The outer-membrane lipoprotein carrier protein of Pseudoalteromonas presents a site of mixed chemistry. Its strands and a neighbouring helix supply aromatic and aliphatic side chains, while glutamines and acidic residues lie close by. A binder has to cover the oily surface without burying polar groups that are left with no partner.

The target sequence is: MMKKTLFSSLIGLSSLFLSQAVFADAAIELKAKLSEMTTFKASFTQKVTDEQGEVLQTGSGNLALAQPLKIHWQQQEPDSTMLVSDGHRAYYYDEFAEQVTIMASLNLIETTPFVLLTTNAKTQWEKYQVSKTKDNYKIIPKSTTDSQVESLELQFNTDKQLSKILVVDLSGQLTEFKFSDIKLNGSLDSNLFNFTIPEHVVIDDQTQSE

The starting design, a three-helix minibinder of 66 residues, is: MSEEARRLIERFLELVAKNFKTFATLFFSEEITERYLRRLRERLERKARAGSEEAMRKMREYLRRH

The two are predicted to dock like this:
């Protein structure tokens, strides 16, 4: 047998046994943790790096989540952009482009593992594998055919709060979101999830057929 | 439309696409992303052909900030 093949088989076998056991428990455990998070609110910083570790971009903003499918994502740096999902429609507002894009909130579920933070639906959770290392949960799509994301990693701090998200896209770029001022399960202003379309914007309605 | 306007639109869209991809990786399919950028380009090109000085000024200001 080739040295490379034997080495890969030995490491793969050991990792596979441990990973399979952790996968079985990890998905159930993560789903339970996220189901306990009925609301989430935080400030974030963002850093994008390439495969070589070079910093491509930094950013900042605020995030609020509520079950089910409710999202308020306000990017402040580098540019003012906003994503609001009310559970039925999602609105992406780019202030400089002066455009609002409208899509079904379900389209978020079908395109990214991030929406697992806002739904416990079996049909969505079945699409992903979960592994655990200490307090880090790595979410991998079972099929990568239509996914822009290679992996999503969720990190919880010592207070059991979601404190970091790591995203690896198909190009090998790594995006890190660090959360601060974290509030779990508190009251949220319901207006966070009700988007009012500003005057003077162009509407890009992607909920309608061509 | 003028060559100046064409170059301005290309530079603006390159920056918007970079920032949009960084933000959108969590939320948007490739199809939604492509449609967003295509429709934005078409709108900017229409404004440039119509001689919109406001559209050109806004794009120049955006590029200056970045």
């Amino acid at each position: 047998m080739m040295k490379k093949t034997l080495f890969s088989s030995l490491i793969g076998l050991s990792s596979l046994f441990l990973s399979q056991a952790v996968f079985a428990d990890a998905a159930i455990e993560l789903k339970a943790k996220l189901s306990e998070m009925t609301t989430f609110k935080a400030s974030f910083t963002q850093k994008v790096t390439d495969e070589q570790g070079e910093v491509l971009q930094t950013g900042s903003g605020n995030l609020a989540l509520a079950q089910p499918l409710k999202i308020h994502w306000q990017q402040q740096e580098p540019d003012s952009t906003m994503l609001v999902s009310d559970g039925h429609r999602a609105y992406y507002y780019d202030e400089f482009a002066e455009q609002v894009t409208i899509m079904a909130s379900l389209n978020l579920i079908e395109t990214t593992p991030f929406v697992l933070l806002t739904t416990n639906a079996k049909t969505q959770w079945e699409k992903y594998q979960v592994s655990k290392t200490k307090d880090n949960y790595k979410i991998i799509p079972k099929s990568t055919t239509d996914s822009q994301v290679e992996s999503l990693e969720l990190q919880f701090n010592t207070d059991k709060q979601l404190s970091k998200i790591l995203v690896v896209d198909l190009s090998g770029q790594l995006t890190e979101f660090k959360f601060s001022d974290i509030k779990l399960n508190g009251s949220l202003d319901s207006n966070l999830f009700n988007f009012t379309i500003p005057e003077h914007v162009v509407i890009d309605d992607q909920t309608q057929s061509e | 439309m003028s060559e100046e306007a064409r170059r301005l639109i290309e530079r603006f869209l390159e920056l918007v696409a970079k920032n949009f991809k960084t933000f959108a990786t969590l939320f948007f399919s490739e199809e939604i992303t492509e449609r967003y950028l295509r429709r934005l380009r078409e709108r900017l090109e229409r404004k440039a052909r119509a001689g919109s000085e406001e559209a050109m000024r806004k794009m120049r200001e955006y590029l200056r900030r970045h």

All structures and binding outcomes described here come from computation, and none has been measured. Each design makes one or two substitutions in the baseline, meaning the best design so far, and is compared with it. Substitutions are always in the binder.

## Design 1: L26I

L26, in helix 1, lies against target W73, F114, V167 and F177, and its backbone hydrogen-bonds to target T112. With L26I, predicted affinity is essentially unchanged, and leucine stays. Isoleucine keeps all these contacts except W73, which suggests that the pocket accepts either branching pattern in an aliphatic residue of this size.

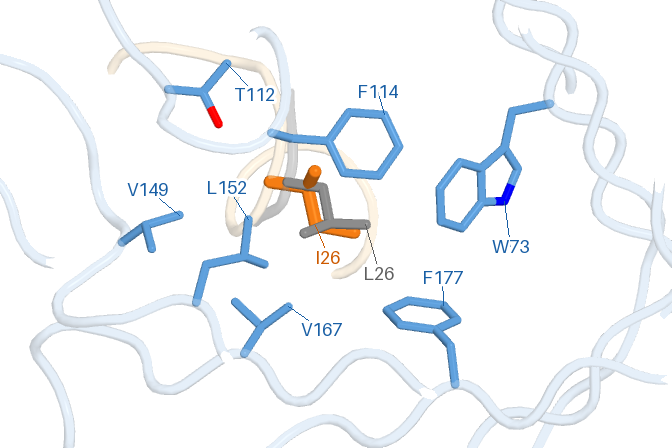
L26I among target W73, F114, V167 and F177, with the old side chain gray, the new one orange and target residues blue. In every panel, a dashed line is a polar contact in that particular model; the description keeps to bonds found in a majority of the models.

## Design 2: I32L

I32L alters a helix 2 residue that meets target Q206 through both packing and a backbone hydrogen bond. The design scores level with the baseline and is not kept. Leucine only grazes Q206 and binder F28 leaves target L83, while binder T33 gains a hydrogen bond to target Q148. These small shifts may cancel.

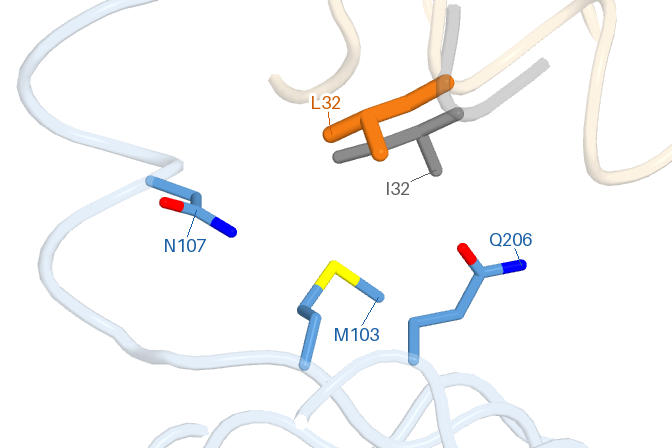
I32L beside target M103, N107 and Q206.

## Design 3: T22P

T22, in helix 1, rests on target V48 and Q57. Predicted affinity rises sharply with T22P, which becomes the baseline. Proline itself touches only V48, but its neighbours rearrange: the backbones of binder K18 and A24 bond to target Q57 and Q148 respectively, and binder N19 trades a bond to target D79 for packing on P78. Proline restricts the backbone and lacks an amide hydrogen, so it may favor a local helix shape that suits the site.

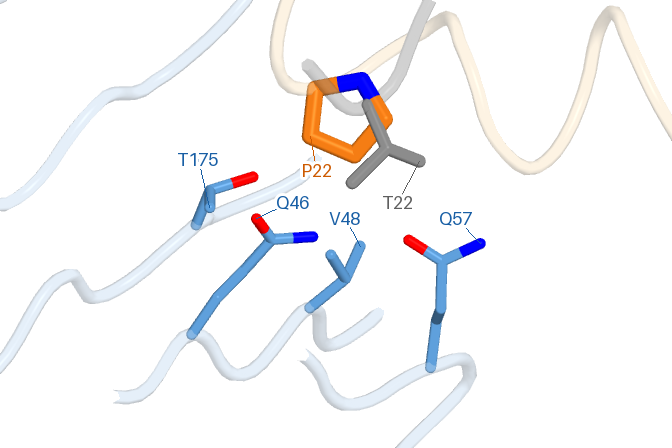
T22P with target Q46, V48, Q57 and T175.

## Design 4: A24R

A24R puts a long, charged side chain on a helix 1 residue whose backbone bonds to target Q148. The result is a poorer predicted binder, so alanine remains. Arginine keeps that bond but adds no salt bridge, while binder P22 loses target V48 and binder F23 loses target L83. Accommodating it probably nudges the helix out of position.

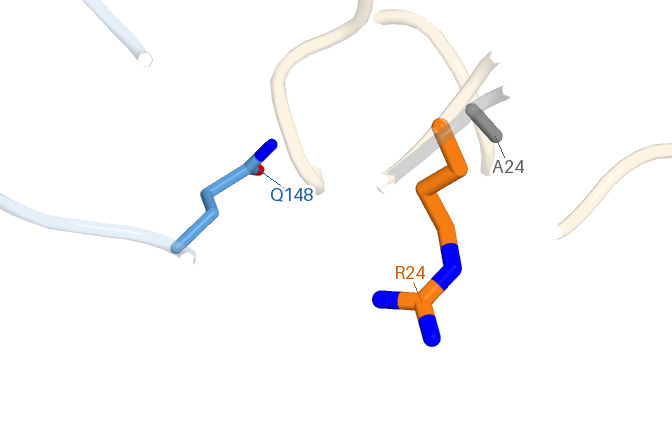
A24R next to target Q148.

## Design 5: R39F

R39, in helix 2, forms a salt bridge with target D204. R39F is predicted to boost binding and is carried forward. The ring lies across target Q99, V202, I203 and D204. Covering this strand surface appears to be worth more than the ion pair, perhaps because water competes well for charged groups.

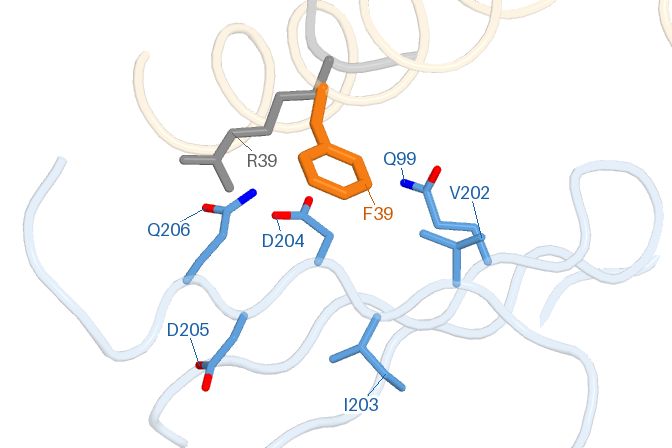
R39F against target Q99, V202, I203 and D204.

## Design 6: T25I

In helix 1, T25 contacts target Q148 and D169. T25I leaves predicted affinity about where it was, and threonine is retained. Isoleucine also reaches target V149 and V167, but the backbone bond from binder A24 to Q148 disappears, possibly offsetting the added hydrophobic contact.

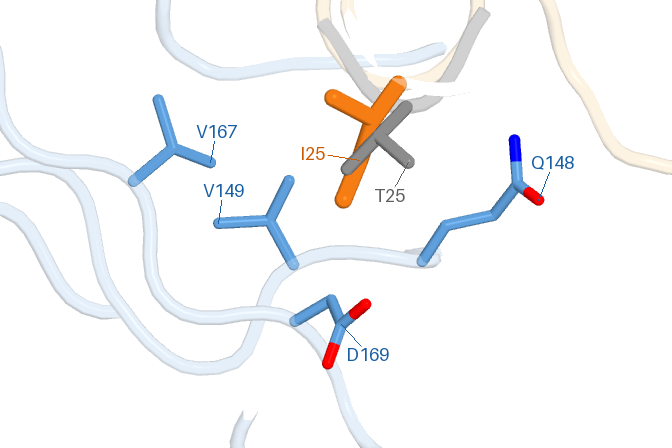
T25I near target Q148, V149, V167 and D169.

## Design 7: N19L/F39Y

N19, in helix 1, hydrogen-bonds to target Q57 and touches P78, while binder F39 covers target Q99 and V202 through D204. N19L/F39Y scores below the baseline and is dropped. Leucine touches both of its predecessor's partners but cannot make the side-chain hydrogen bond. Tyrosine bonds to the backbone of target I203 in place of packing on it. Either the lost bond or the cost of desolvating a hydroxyl could be responsible.

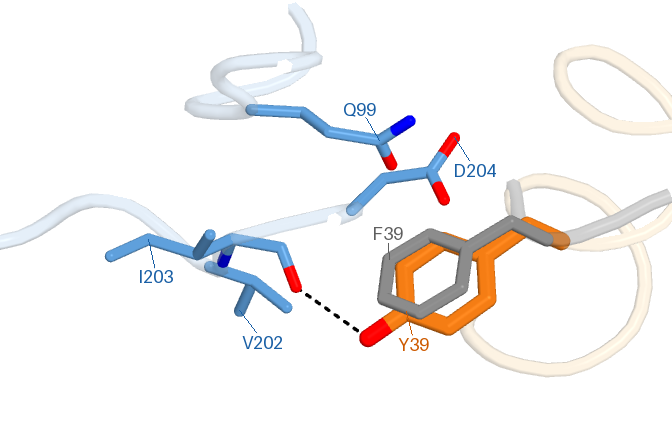
F39Y with target Q99, V202, I203 and D204.

## Design 8: F28D

F28 sits in the loop after helix 1, contacting target Y92 and M103, with a backbone bond to target Q148. Predicted affinity falls steeply with F28D, and phenylalanine stays. Aspartate lies instead against target T112, S147, Q148 and V149, bonding to S147 and the Q148 backbone. These polar contacts apparently cannot repay the removal of a ring from a hydrophobic patch.

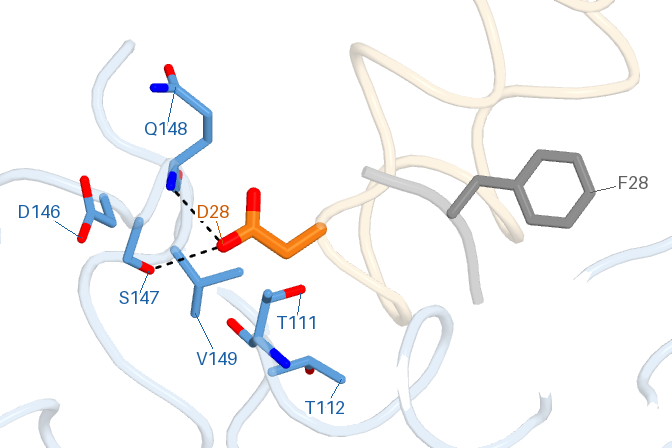
F28D near target T112, S147, Q148 and V149, with the previous binder superimposed on the new pose.

## Design 9: Y36A

Y36, in helix 2, leans on target Y92 and hydrogen-bonds to target D94. Y36A makes a much poorer predicted binder and is set aside. Alanine loses both contacts and has only a backbone bond to target Q99. The deletion probably leaves a gap, although this design cannot separate the value of the ring from that of its hydroxyl.

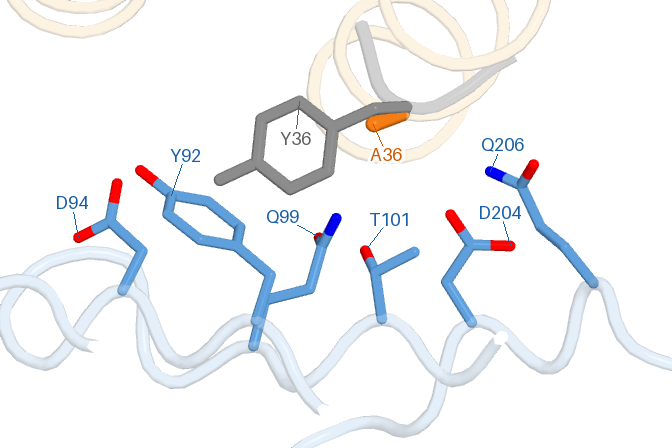
Y36A beside target Y92, D94 and Q99.

## Design 10: Y36F/F39I

Y36F/F39I removes the hydroxyl that bonds to target D94 and replaces the ring covering target Q99 and V202 through D204. The pair is predicted to diminish binding, so the baseline stands. Binder F36 contacts target Y92, D94 and Q99, whereas binder I39 no longer reaches V202 or I203. That reduced coverage is a plausible cause, but neither substitution is isolated here.

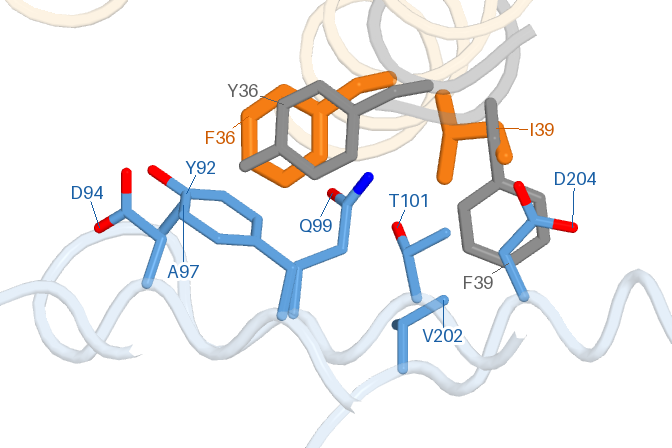
Y36F/F39I with target Y92, D94, Q99, V202 and D204.

## Design 11: F23V/R35Q

F23, in helix 1, nestles against target W73, L83 and Y92. Binder R35, in helix 2, touches target Q206, bonds to the Q208 backbone and forms a salt bridge with E210. Predicted affinity falls with F23V/R35Q, and neither is kept. Valine loses L83, and glutamine retains only Q206. The penalty could come from thinner packing, lost polar interactions or both.

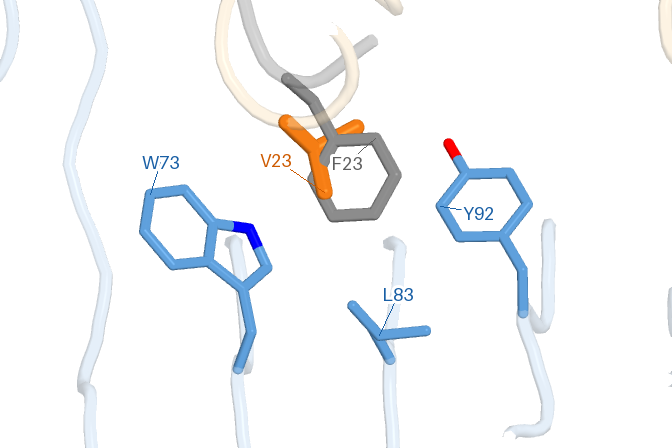
F23V among target W73, L83 and Y92.

## Design 12: R35V

R35V changes only the arginine that reaches target Q206, Q208 and E210. It scores below the baseline, and R35 is preserved. Valine still touches Q206 but gives up the hydrogen bond and salt bridge, with no contacts changing elsewhere. This points to a need for length and positive charge opposite the target's acidic tail.

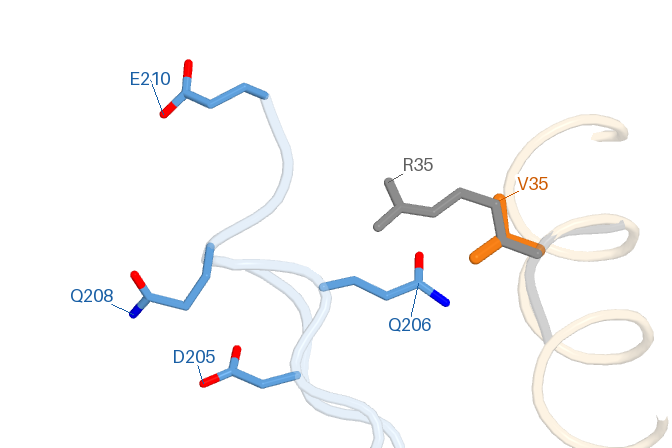
R35V alongside target Q206, Q208 and E210.

## Design 13: E30K

E30, at the start of helix 2, rests against target Q148. Reversing its charge with E30K has little effect on predicted affinity, and the baseline is unchanged. Lysine touches target D146 and Q148, and a hydrogen bond joins its backbone to that of D146. No salt bridge forms, which may explain why charge matters so little.

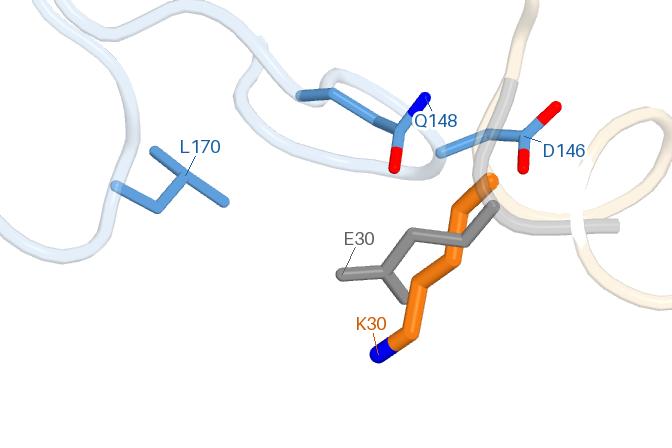
E30K near target D146, Q148 and L170.

## Design 14: P22I/A24M

In helix 1, P22 contacts target V48, and the backbone of binder A24 bonds to target Q148. P22I/A24M scores far below the baseline and is discarded. Isoleucine merely brushes target Q46, T175 and F177, and methionine hardly meets Q148. The binder's K18 and N19 contacts that arrived with proline also vanish. This fits a shaping role for P22, though methionine may share the blame.

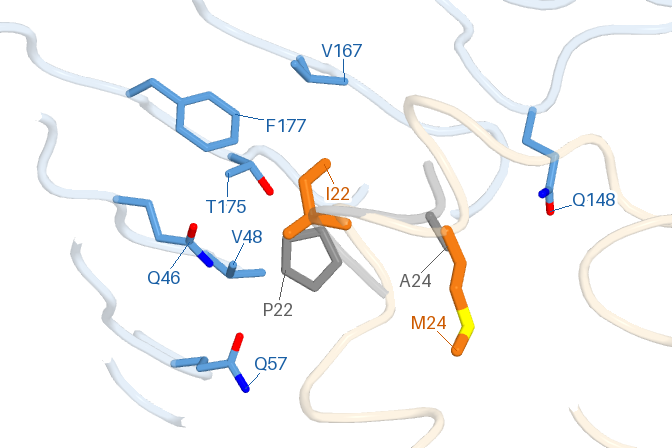
P22I/A24M with target Q46, V48, Q148, T175 and F177.

## Design 15: L26Y

L26Y enlarges the leucine lodged against target W73, F114 and F177. It is predicted to diminish binding greatly and is not adopted. Tyrosine gains target V167 and a hydrogen bond to T175 but loses W73, and binder K18, N19 and A24 lose contacts too. Since isoleucine is tolerated, the likely problem is a long, polar-tipped ring that displaces helix 1.

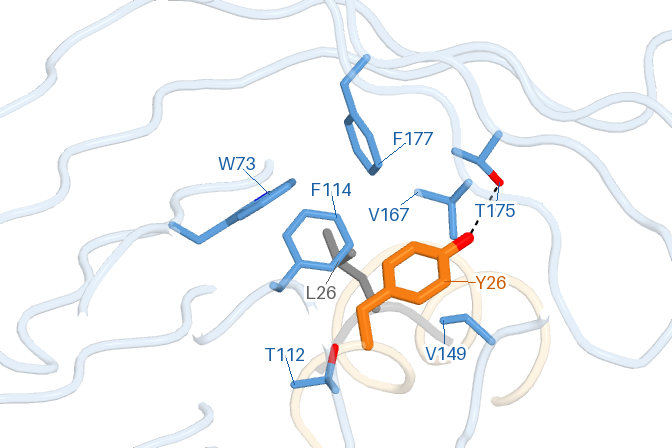
L26Y among target W73, F114, V167, T175 and F177.

## Design 16: F12Y/F20M

F12 and F20, both in helix 1, touch target F96 and Y92 respectively. F12Y/F20M is a better predicted binder and becomes the baseline. Each new residue keeps the same partner. Binder P22 gains contact with target Q57, while binder N19 loses its bond there and binder A24 and T25 lose contacts with target Q148. These changes do not explain the gain, and neither substitution can be credited alone.

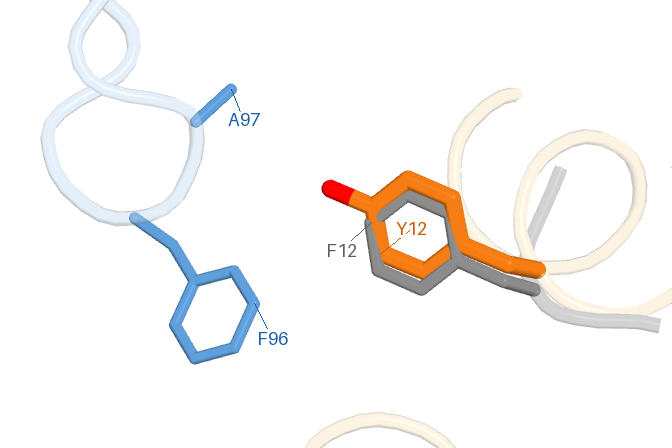
F12Y beside target F96 and A97.

## Design 17: F27I/E30Y

F27 ends helix 1 against target I71, W73, L83 and F114, with a backbone bond to T111. The backbone of binder E30 now bonds to target Q148. Predicted affinity holds roughly steady with F27I/E30Y, which is not carried forward. Isoleucine keeps only W73 and F114, while tyrosine adds packing on Q148. Either the smaller hydrophobe suffices or gains elsewhere mask a loss.

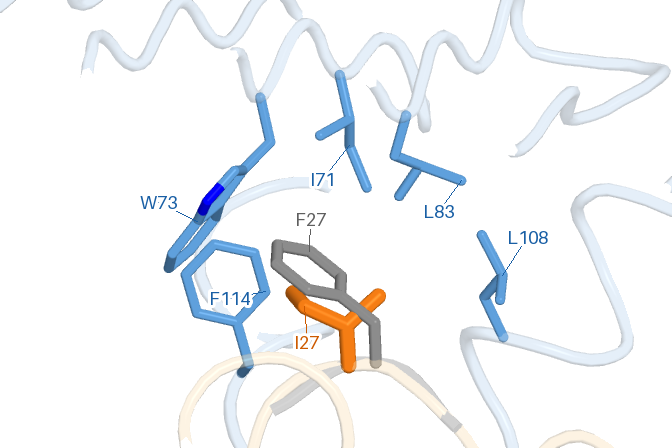
F27I with target I71, W73, L83 and F114.

## Design 18: Y36F

Y36F, now on its own, alters the tyrosine that touches target Y92 and bonds to D94. It scores about the same as the baseline, which keeps Y36. Phenylalanine holds Y92 without the hydrogen bond. Set beside Y36A, this implies that the ring matters far more than the hydroxyl. It also makes F39I the likelier liability in design 10, although the baselines differ.

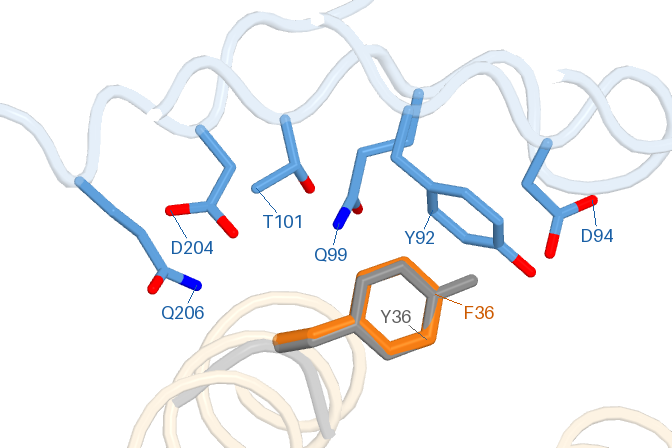
Y36F against target Y92, D94 and Q99.

## What the predictions favor

The best design overall is design 16, which carries F12Y/F20M/T22P/R39F and scores far above the start, with a confidently predicted interface.

Its sequence is: MSEEARRLIERYLELVAKNMKPFATLFFSEEITERYLRFLRERLERKARAGSEEAMRKMREYLRRH

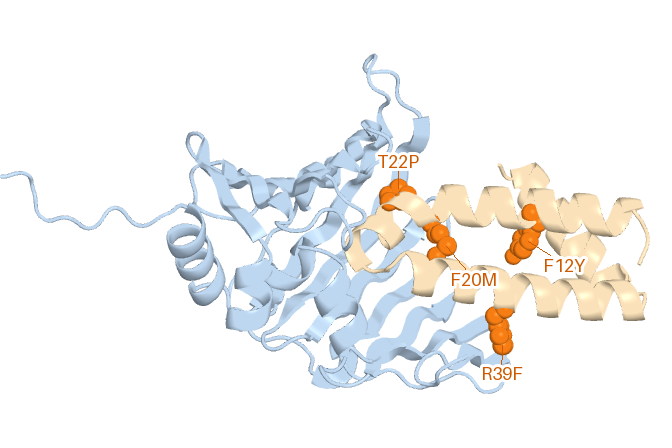
The whole final complex, with the target pale blue, the binder pale orange and the side chains of F12Y/F20M/T22P/R39F as orange spheres.

The predictions favor a hydrophobic cluster at the end of binder helix 1 and in the following loop. Binder F23, L26 and F27 together cover target W73, L83, F114 and F177, and binder F28 covers target Y92 and M103. Position 26 suits a medium aliphatic residue, and position 28 a nonpolar ring. Just upstream, proline at 22 gives the largest predicted gain, probably through backbone shape. Binder Y12 and M20 are supported only as a pair.

On helix 2, the preference is for arginine at 35 facing target E210, an aromatic ring at 36 against target Y92, and phenylalanine at 39 over target V202 and I203. Binder positions 25, 30 and 32 tolerate the substitutions tried.

The predictions argue most strongly against tyrosine at 26, aspartate at 28, alanine at 36 and the P22I/A24M pair, and also against arginine at 24 or valine at 35. At this site, a new hydrogen bond is not expected to make up for disturbed hydrophobic packing.